Client: My target is a CENP-V/GFA domain-containing protein from Sulfitobacter: MSEQIELSGNCMCGAVTVTATASDPVLRACHCEMCRQHNSFAFVNIQTDADSIKISGPVKVFKSSDWAQRAFCETCGSTLWCGMQHDGSRNLAAGLFPDLGGAKMVQEYFSDDCLIGDGFAGDHQKLTRQETFALFAPSEGDNQ

My starting antibody Fv is: VH: QVQLQESGPGLVKPSETLSLTCTVSGFPDPAFNLHWVRQAPGKGLEWLGVIYSEGDTHYNTPFTSRLTISVDTSKNQFSLKLSSVTAADTAVYYCARLLNGYLYHWGQGTLVTVSS VL: EIVLTQSPDFQSVTPKEKVTITCRASQSVGTNLHWYQQKPDQSPKLLIKHASTLQSGIPSRFSGSGSGTDFTLTINSLEAEDAATYYCQQISNFQVTFGQGTKLEIK

In silico complex, binder last:
């Protein structure tokens, strides 16, 4: 799939809107403890073109560790994104978008922290905590 | 569209403080960063430092004793102060915003000459 | 601190030639290596992000490859407008570093 897709979504109450384009739209999941605490089970994000992301509305950001920050709607609490402060990344919550353009899951991080063992169905990579840290050194916290 | 514009005096005397402002328009989100990069005439790019929305700063090591980066969020203005300047500090100064690890939004740059 | 070393520092080139510029990192950066083009009196312009992803609007004659410590920027059929200085860049532990630059001039 070489064609760019357009994503448009909003939080539960509609006060926050999010648009982006995705030249390589894939899904990733994170099972680390903070991602579970923020998202109930796993944080599933969709890869987008970082320079295309537009977010409007009442956004609050929580710095969850020395490295990670997490955004949500200040009015309704809907998760918007998780990212690392130092690189300016914003991994958008896939659930904001009613249509993901056929994006497939390609990786799960912290899979040994997954509460139900096997994670998501499919043949994609499932990385342990150790393997996830090795991929994202020098990251100290969750990488979403 | 995010736009960045540097401003400040183009001439600074040796031993004084170089002071620049970067004004941001096009509405950055509440989790922002602003980097300063300079380039001496005919030379390469040199990263100076960064400030984040919480006020946290990180400076390139050679500059830690002379550099202060600050922000006034009510005005979307970022400031750079470099003290005790010499002719070696003559450069074009850029402000820039980093996305996903790369510097995407750049100002036009402003030349500062350090001369008696 | 991660040092980025580019090669060559300077190259005089003829249009239509294939040009290869390298960037070597002192420590692994994974694929987090980015390339910029800077023309005289202009701000740097992003060409390639994350080692191999071409930025929107950049001609397909530009490509990037590599991971870990060794990275390559390639211009497959040089055009006169490609005369510029090229930089690699990384960020690690809040610190940004650039390569020293590679200047391309047209013969």
């Amino acid at each position: 799939m070489s064609e760019q897709i357009e994503l448009s979504g909003n939080c539960m109450c509609g006060a926050v809107t999010v648009t982006a384009t995705a030249s390589d739209p894939v899904l990733r999941a994170c099972h680390c403890e903070m991602c579970r605490q923020h998202n109930s089970f796993a944080f599933v994000n969709i890869q987008t073109d970082a320079d295309s992301i537009k977010i409007s509305g009442p956004v609050k950001v929580f710095k969850s560790s020395d490295w990670a920050q997490r955004a949500f709607c200040e009015t309704c609490g809907s998760t918007l994104w998780c990212g690392m402060q130092h690189d300016g990344s914003r991994n958008l919550a896939a659930g904001l978008f009613p249509d993901l353009g056929g994006a497939k899951m390609v990786q799960e991080y912290f899979s040994d922290d997954c509460l139900i063992g096997d994670g998501f169905a499919g043949d994609h990579q499932k990385l342990t905590r150790q393997e996830t840290f090795a991929l994202f050194a020098p990251s100290e916290g969750d990488n979403q | 569209q995010v736009q960045l514009q540097e401003s400040g005096p183009g001439l600074v005397k040796p031993s004084e403080t170089l002071s620049l402002t970067c004004t941001v328009s096009g509405f950055p989100d509440p989790a922002f960063n602003l980097h300063w990069v300079r380039q001496a005439p005919g030379k390469g790019l040199e990263w100076l430092g960064v400030i984040y929305s919480e006020g946290d700063t990180h400076y390139n090591t050679p500059f830690t004793s002379r550099l202060t980066i600050s922000v006034d969020t009510s005005k979307n203005q970022f400031s750079l102060k470099l003290s005790s300047v010499t002719a070696a500090d003559t450069a074009v100064y850029y402000c820039a915003r980093l996305l996903n690890g790369y510097l995407y939004h750049w100002g036009q740059g402003t030349l500062v000459t350090v001369s008696s | 601190e991660i040092v980025l070393t580019q090669s060559p520092d300077f190259q005089s080139v003829t249009p239509k030639e294939k040009v290869t510029i390298t960037c070597r990192a002192s420590q692994s950066v994974g694929t987090n290596l980015h390339w910029y083009q800077q023309k005289p009196d202009q701000s740097p312009k992003l060409l390639i992000k994350h080692a191999s992803t071409l930025q929107s609007g950049i001609p397909s004659r530009f490509s990037g490859s590599g991971s870990g410590t060794d990275f390559t920027l390639t211009i497959n059929s040089l055009e006169a407008e490609d005369a510029a200085t090229y930089y690699c860049q990384q960020i690690s532990n809040f610190q940004v570093t650039f390569g020293q630059g590679t200047k391309l001039e047209i013969k």

How does it sit?

Consultant: The structures and binding effects here are computed and await experimental confirmation. Numbering is sequential along each chain. The VH CDR3 backbone hydrogen-bonds to target Asp87, while VH CDR1 meets target Val59, Val61, Trp81 and Arg90. VH CDR2 and VL CDR3 converge on target His86.

Client: VL Asn93 rests against target Trp67. Is VL Asn93 to Gly a gain-of-affinity replacement?

Consultant: No, predicted affinity is about the same, so the start remains the template, our best design so far. Glycine only grazes target Trp67, His86 and Ser139, suggesting the asparagine contributes little.

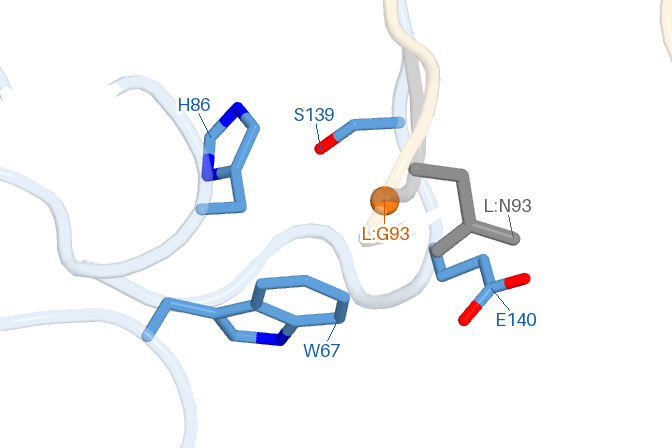
VL Asn93 to Gly, old residue gray and new orange, with target Trp67, His86, Ser139 and Glu140 in blue. Dashes in these pictures mark polar contacts in a single prediction; the discussion ignores those that don't recur across predictions.

Client: VH Tyr102 brushes target Ala50 and Asp51. Does VH Tyr102 to Asp make a tighter or looser binder?

Consultant: Far looser, by prediction, and no reliable pose emerges. The ring may support its loop, or the new acid may repel target Asp51.

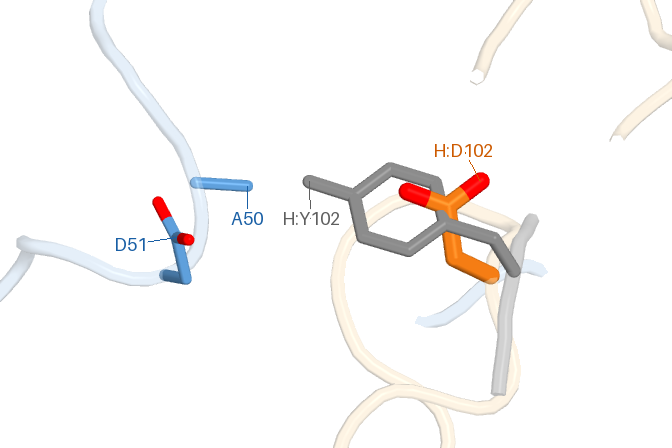
VH Tyr102 to Asp, overlaid on the template's pose, with target Ala50 and Asp51.

Client: VL Phe94 lies against target Trp67 and His86. VL Phe94 to Tyr: gain, loss or wash?

Consultant: A predicted gain, and this becomes the template. Tyrosine sits against target Gln85 and His86, hydrogen-bonding to Gln85 and the target's Asp66 backbone. A ring with a polar group seems to suit this polar patch.

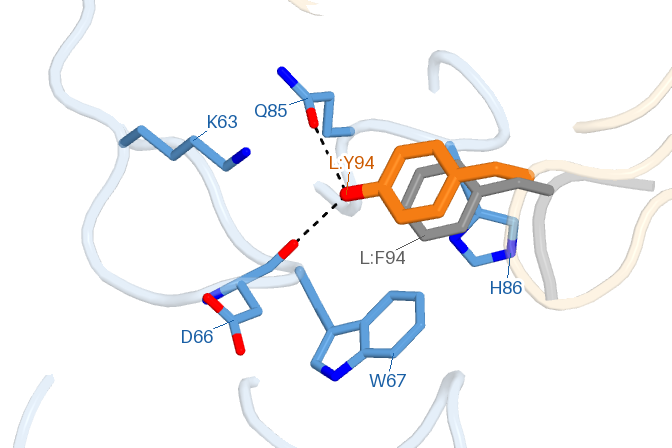
VL Phe94 to Tyr, with target Asp66, Trp67, Gln85 and His86.

Client: VL Asn93 now just skims target His86. How would VL Asn93 to Asp change the interaction?

Consultant: It is expected to weaken it greatly. Aspartate leans on target Trp67, which doesn't explain the drop. Since the shape hardly changes, the negative charge is the likely cause.

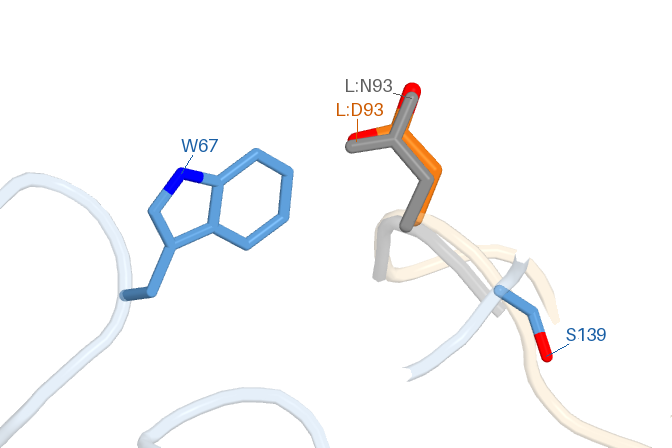
VL Asn93 to Asp, with target Trp67 and Ser139.

Client: At that same lightly engaged position, should I expect VL Asn93 to Tyr to boost binding?

Consultant: No, expect little change. The ring meets target Trp67, and VL Lys49 gains a salt bridge to target Asp51, apparently without net benefit. The template keeps asparagine.

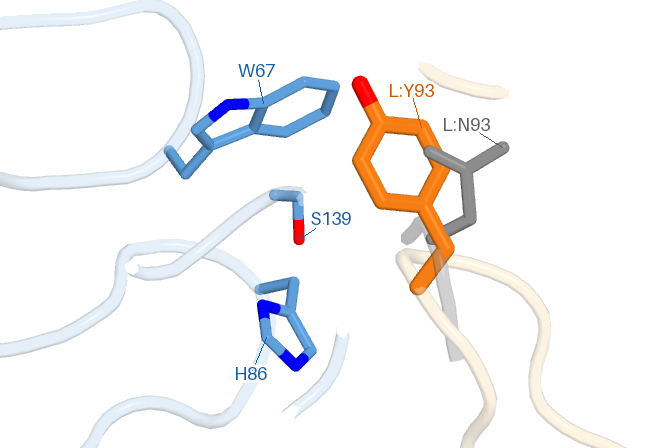
VL Asn93 to Tyr, with target Trp67, His86 and Ser139.

Client: VL Tyr94 hydrogen-bonds to target Asp66 and Gln85. Does VL Tyr94 to Arg improve affinity?

Consultant: No, computed affinity falls sharply, and the binder can't be placed with confidence. A flexible, charged chain probably cannot reproduce a ring's fit against target His86.

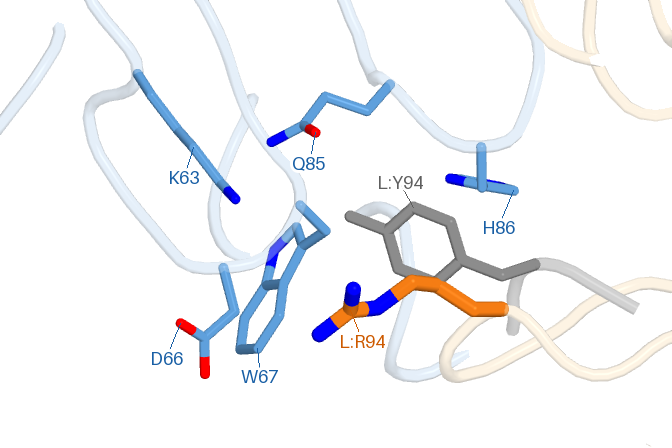
VL Tyr94 to Arg, with target Lys63, Asp66, Gln85 and His86.

Client: VL Gln55 hydrogen-bonds to target Asp51, and VL Ile91 contacts target His86. With VL Gln55 to Asn and VL Ile91 to His together, is binding tighter or looser?

Consultant: Much looser in the prediction, with no dependable pose. The shorter amide may fall short of its partner, or histidine may crowd target His86. The pairing leaves either one possible.

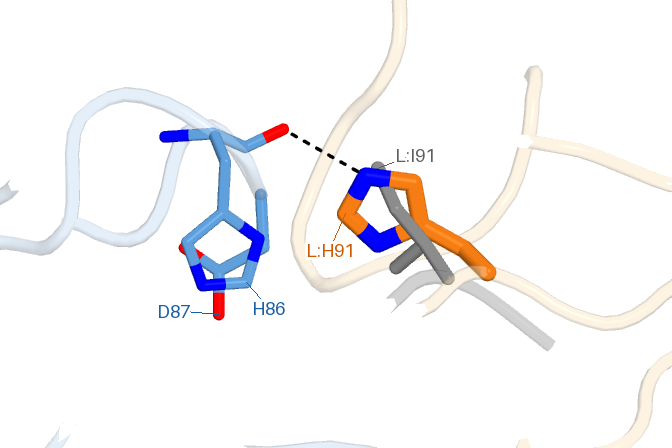
VL Ile91 to His, with target His86 and Asp87.

Client: VH Pro28 makes no lasting target contact. Quick check on VH Pro28 to Asp: gain, loss or wash?

Consultant: A computed gain, carried into the template. The aspartate forms a salt bridge with target Arg90, and neighbouring VH Asp29 now touches and hydrogen-bonds to target Trp81. A second acid plausibly suits the arginine, and removing proline may also let the loop settle.

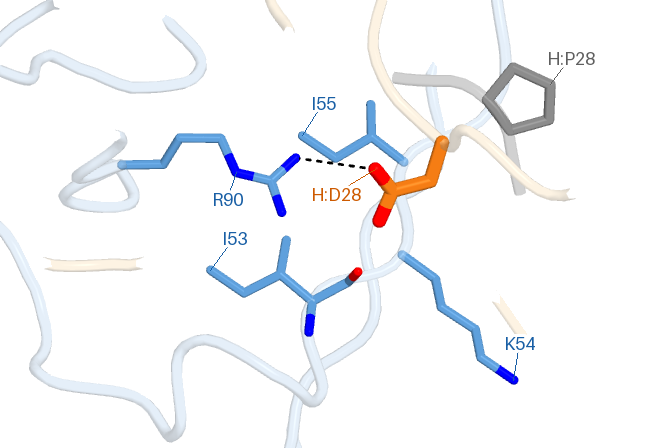
VH Pro28 to Asp, the earlier binder overlaid on the new pose, with target Ile53, Lys54, Ile55 and Arg90.

Client: VH Asp29 engages target Trp81 and pairs with target Arg90. What would VH Asp29 to Trp do to the interaction?

Consultant: It is predicted to weaken it. Tryptophan finds no stable contact, and VH Pro30 leaves target Val59, although VL Ile91 gains contact with target His86. Losing the salt bridge and hydrogen bond is the probable cost.

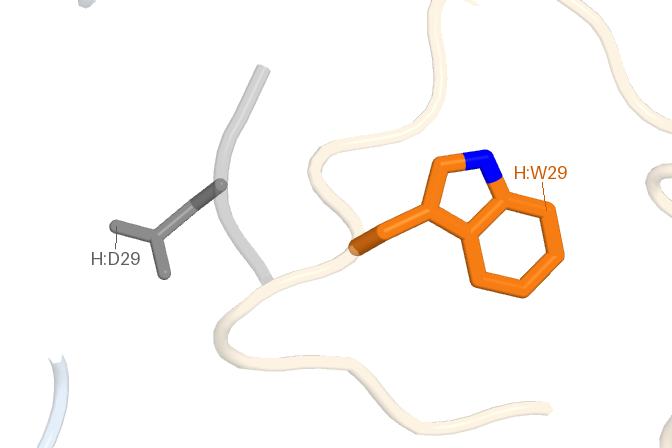
VH Asp29 to Trp, the earlier binder overlaid on the new pose.

Client: VL Ser92 grazes target His86 and Ser139. Should VL Ser92 to Gly boost binding?

Consultant: No, expect about the same, so serine stays. Glycine gives up those glancing contacts, which presumably matter little.

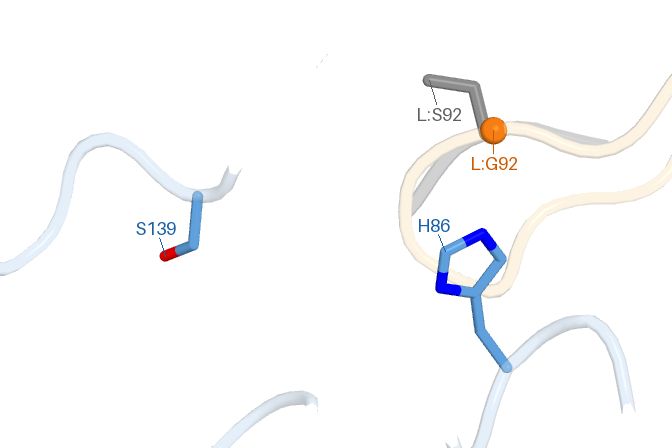
VL Ser92 to Gly, with target His86 and Ser139.

Client: VL Tyr94 still contacts target Asp66, Gln85 and His86. Does VL Tyr94 to His raise affinity?

Consultant: No, modelled affinity is essentially unchanged, and tyrosine stays. Histidine rests on target His86 without tyrosine's hydrogen bonds, so a polar ring may matter more than those particular bonds.

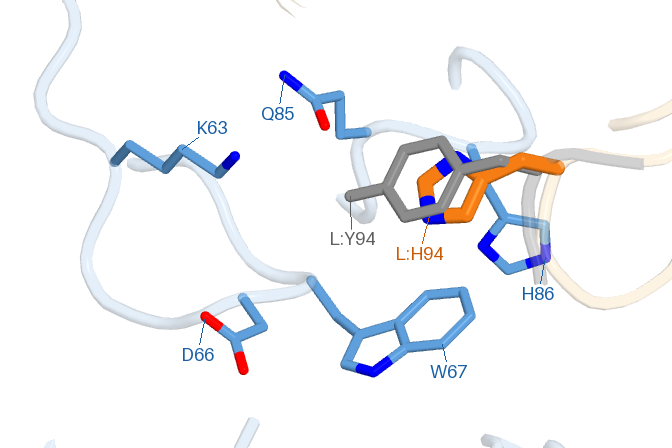
VL Tyr94 to His, with target Asp66, Trp67, Gln85 and His86.

Client: VH Leu98 presses against target Asp87. Is the VH Leu98 to His variant tighter or looser than the template?

Consultant: Predicted to be far looser, without a trustworthy pose. A rigid polar ring may fit poorly here and disturb the nearby backbone bonds to target Asp87.

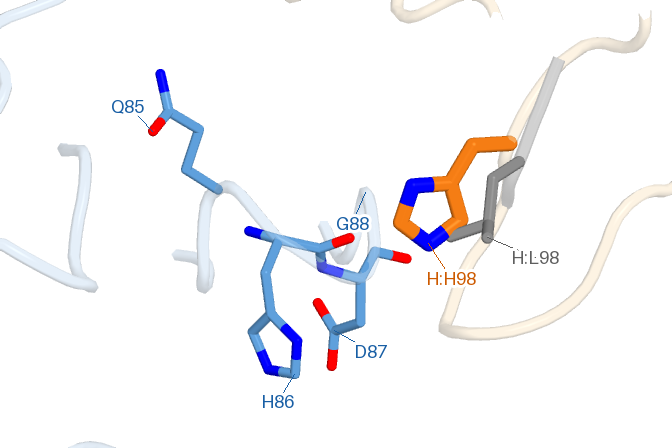
VH Leu98 to His, overlaid on the template's pose, with target Gln85, His86, Asp87 and Gly88.

Client: VH Leu98 touches target Asp87, and VH Asn100 bonds to it backbone to backbone. VH Leu98 to Met with VH Asn100 to Ser: gain, loss or wash?

Consultant: A predicted gain, and both enter the template. Both contacts persist, and VL Tyr94 adds a backbone hydrogen bond to target His86. Flexible methionine or smaller serine may ease the fit, but neither can be credited alone.

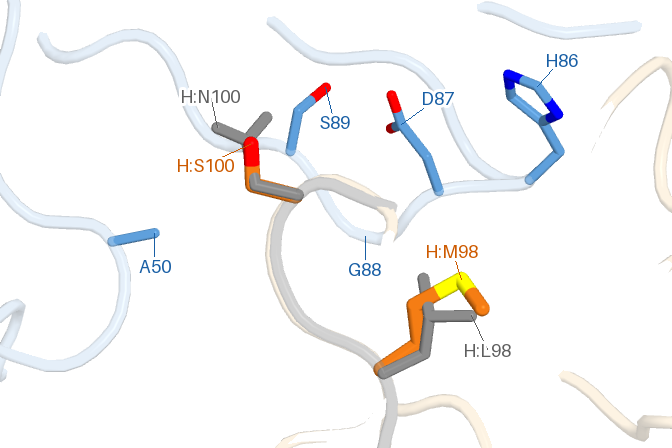
VH Leu98 to Met and VH Asn100 to Ser, with target Ala50, His86, Asp87 and Ser89.

Client: VH Asp56 forms a salt bridge with target Lys63. Should I expect a boost from VH Asp56 to Lys?

Consultant: No, expect no real change, and aspartate stays. Lysine puts like charges together, but VH Glu54 takes over the bridge to target Lys63, and VH Asp28 gains a hydrogen bond to the target's Ile55 backbone. These may compensate.

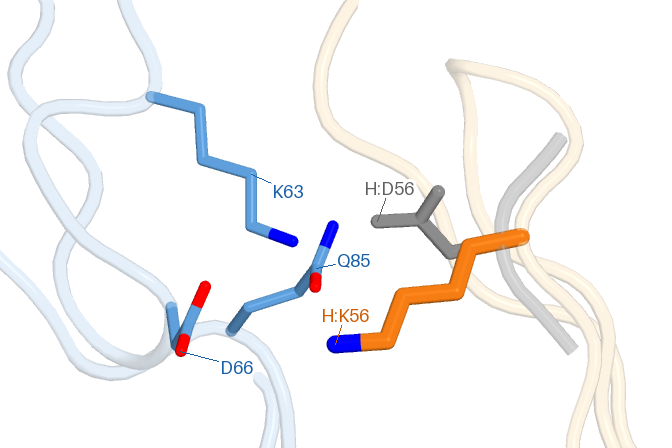
VH Asp56 to Lys, with target Lys63, Asp66 and Gln85.

Client: Which design ranks highest overall?

Consultant: The one carrying VH Asp28, VH Met98, VH Ser100 and VL Tyr94. It is predicted to bind far better than the start, with a confidently modelled interface. Its sequence is: VH: QVQLQESGPGLVKPSETLSLTCTVSGFDDPAFNLHWVRQAPGKGLEWLGVIYSEGDTHYNTPFTSRLTISVDTSKNQFSLKLSSVTAADTAVYYCARMLSGYLYHWGQGTLVTVSS VL: EIVLTQSPDFQSVTPKEKVTITCRASQSVGTNLHWYQQKPDQSPKLLIKHASTLQSGIPSRFSGSGSGTDFTLTINSLEAEDAATYYCQQISNYQVTFGQGTKLEIK

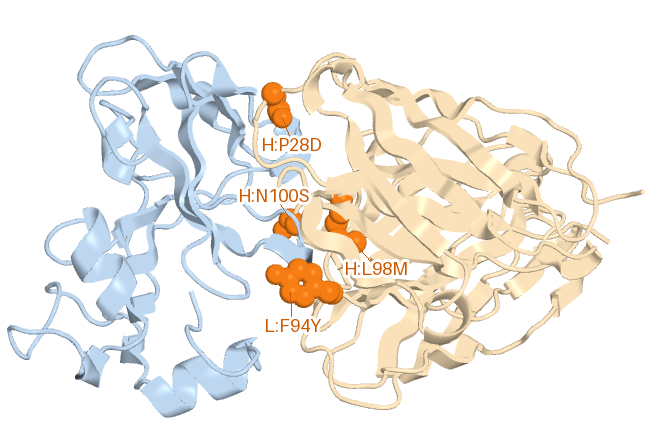
The whole final complex, target pale blue and binder pale orange, with side chains that differ from the start as orange spheres.

Client: So what does this target want from a binder?

Consultant: The predictions favor acids at VH positions 28 and 29, facing target Arg90, and a polar ring, tyrosine or histidine, at VL position 94 against target His86. Around target Asp87, they favor a flexible nonpolar chain at VH position 98, best as methionine alongside VH Ser100, with backbone hydrogen bonds from VH positions 100 and 101.

They tolerate glycine at VL position 92, glycine or tyrosine at VL position 93, and charge reversal at VH position 56. They disfavor aspartate at VH position 102 or VL position 93, arginine at VL position 94, histidine at VH position 98, tryptophan at VH position 29, and VL Asn55 combined with VL His91.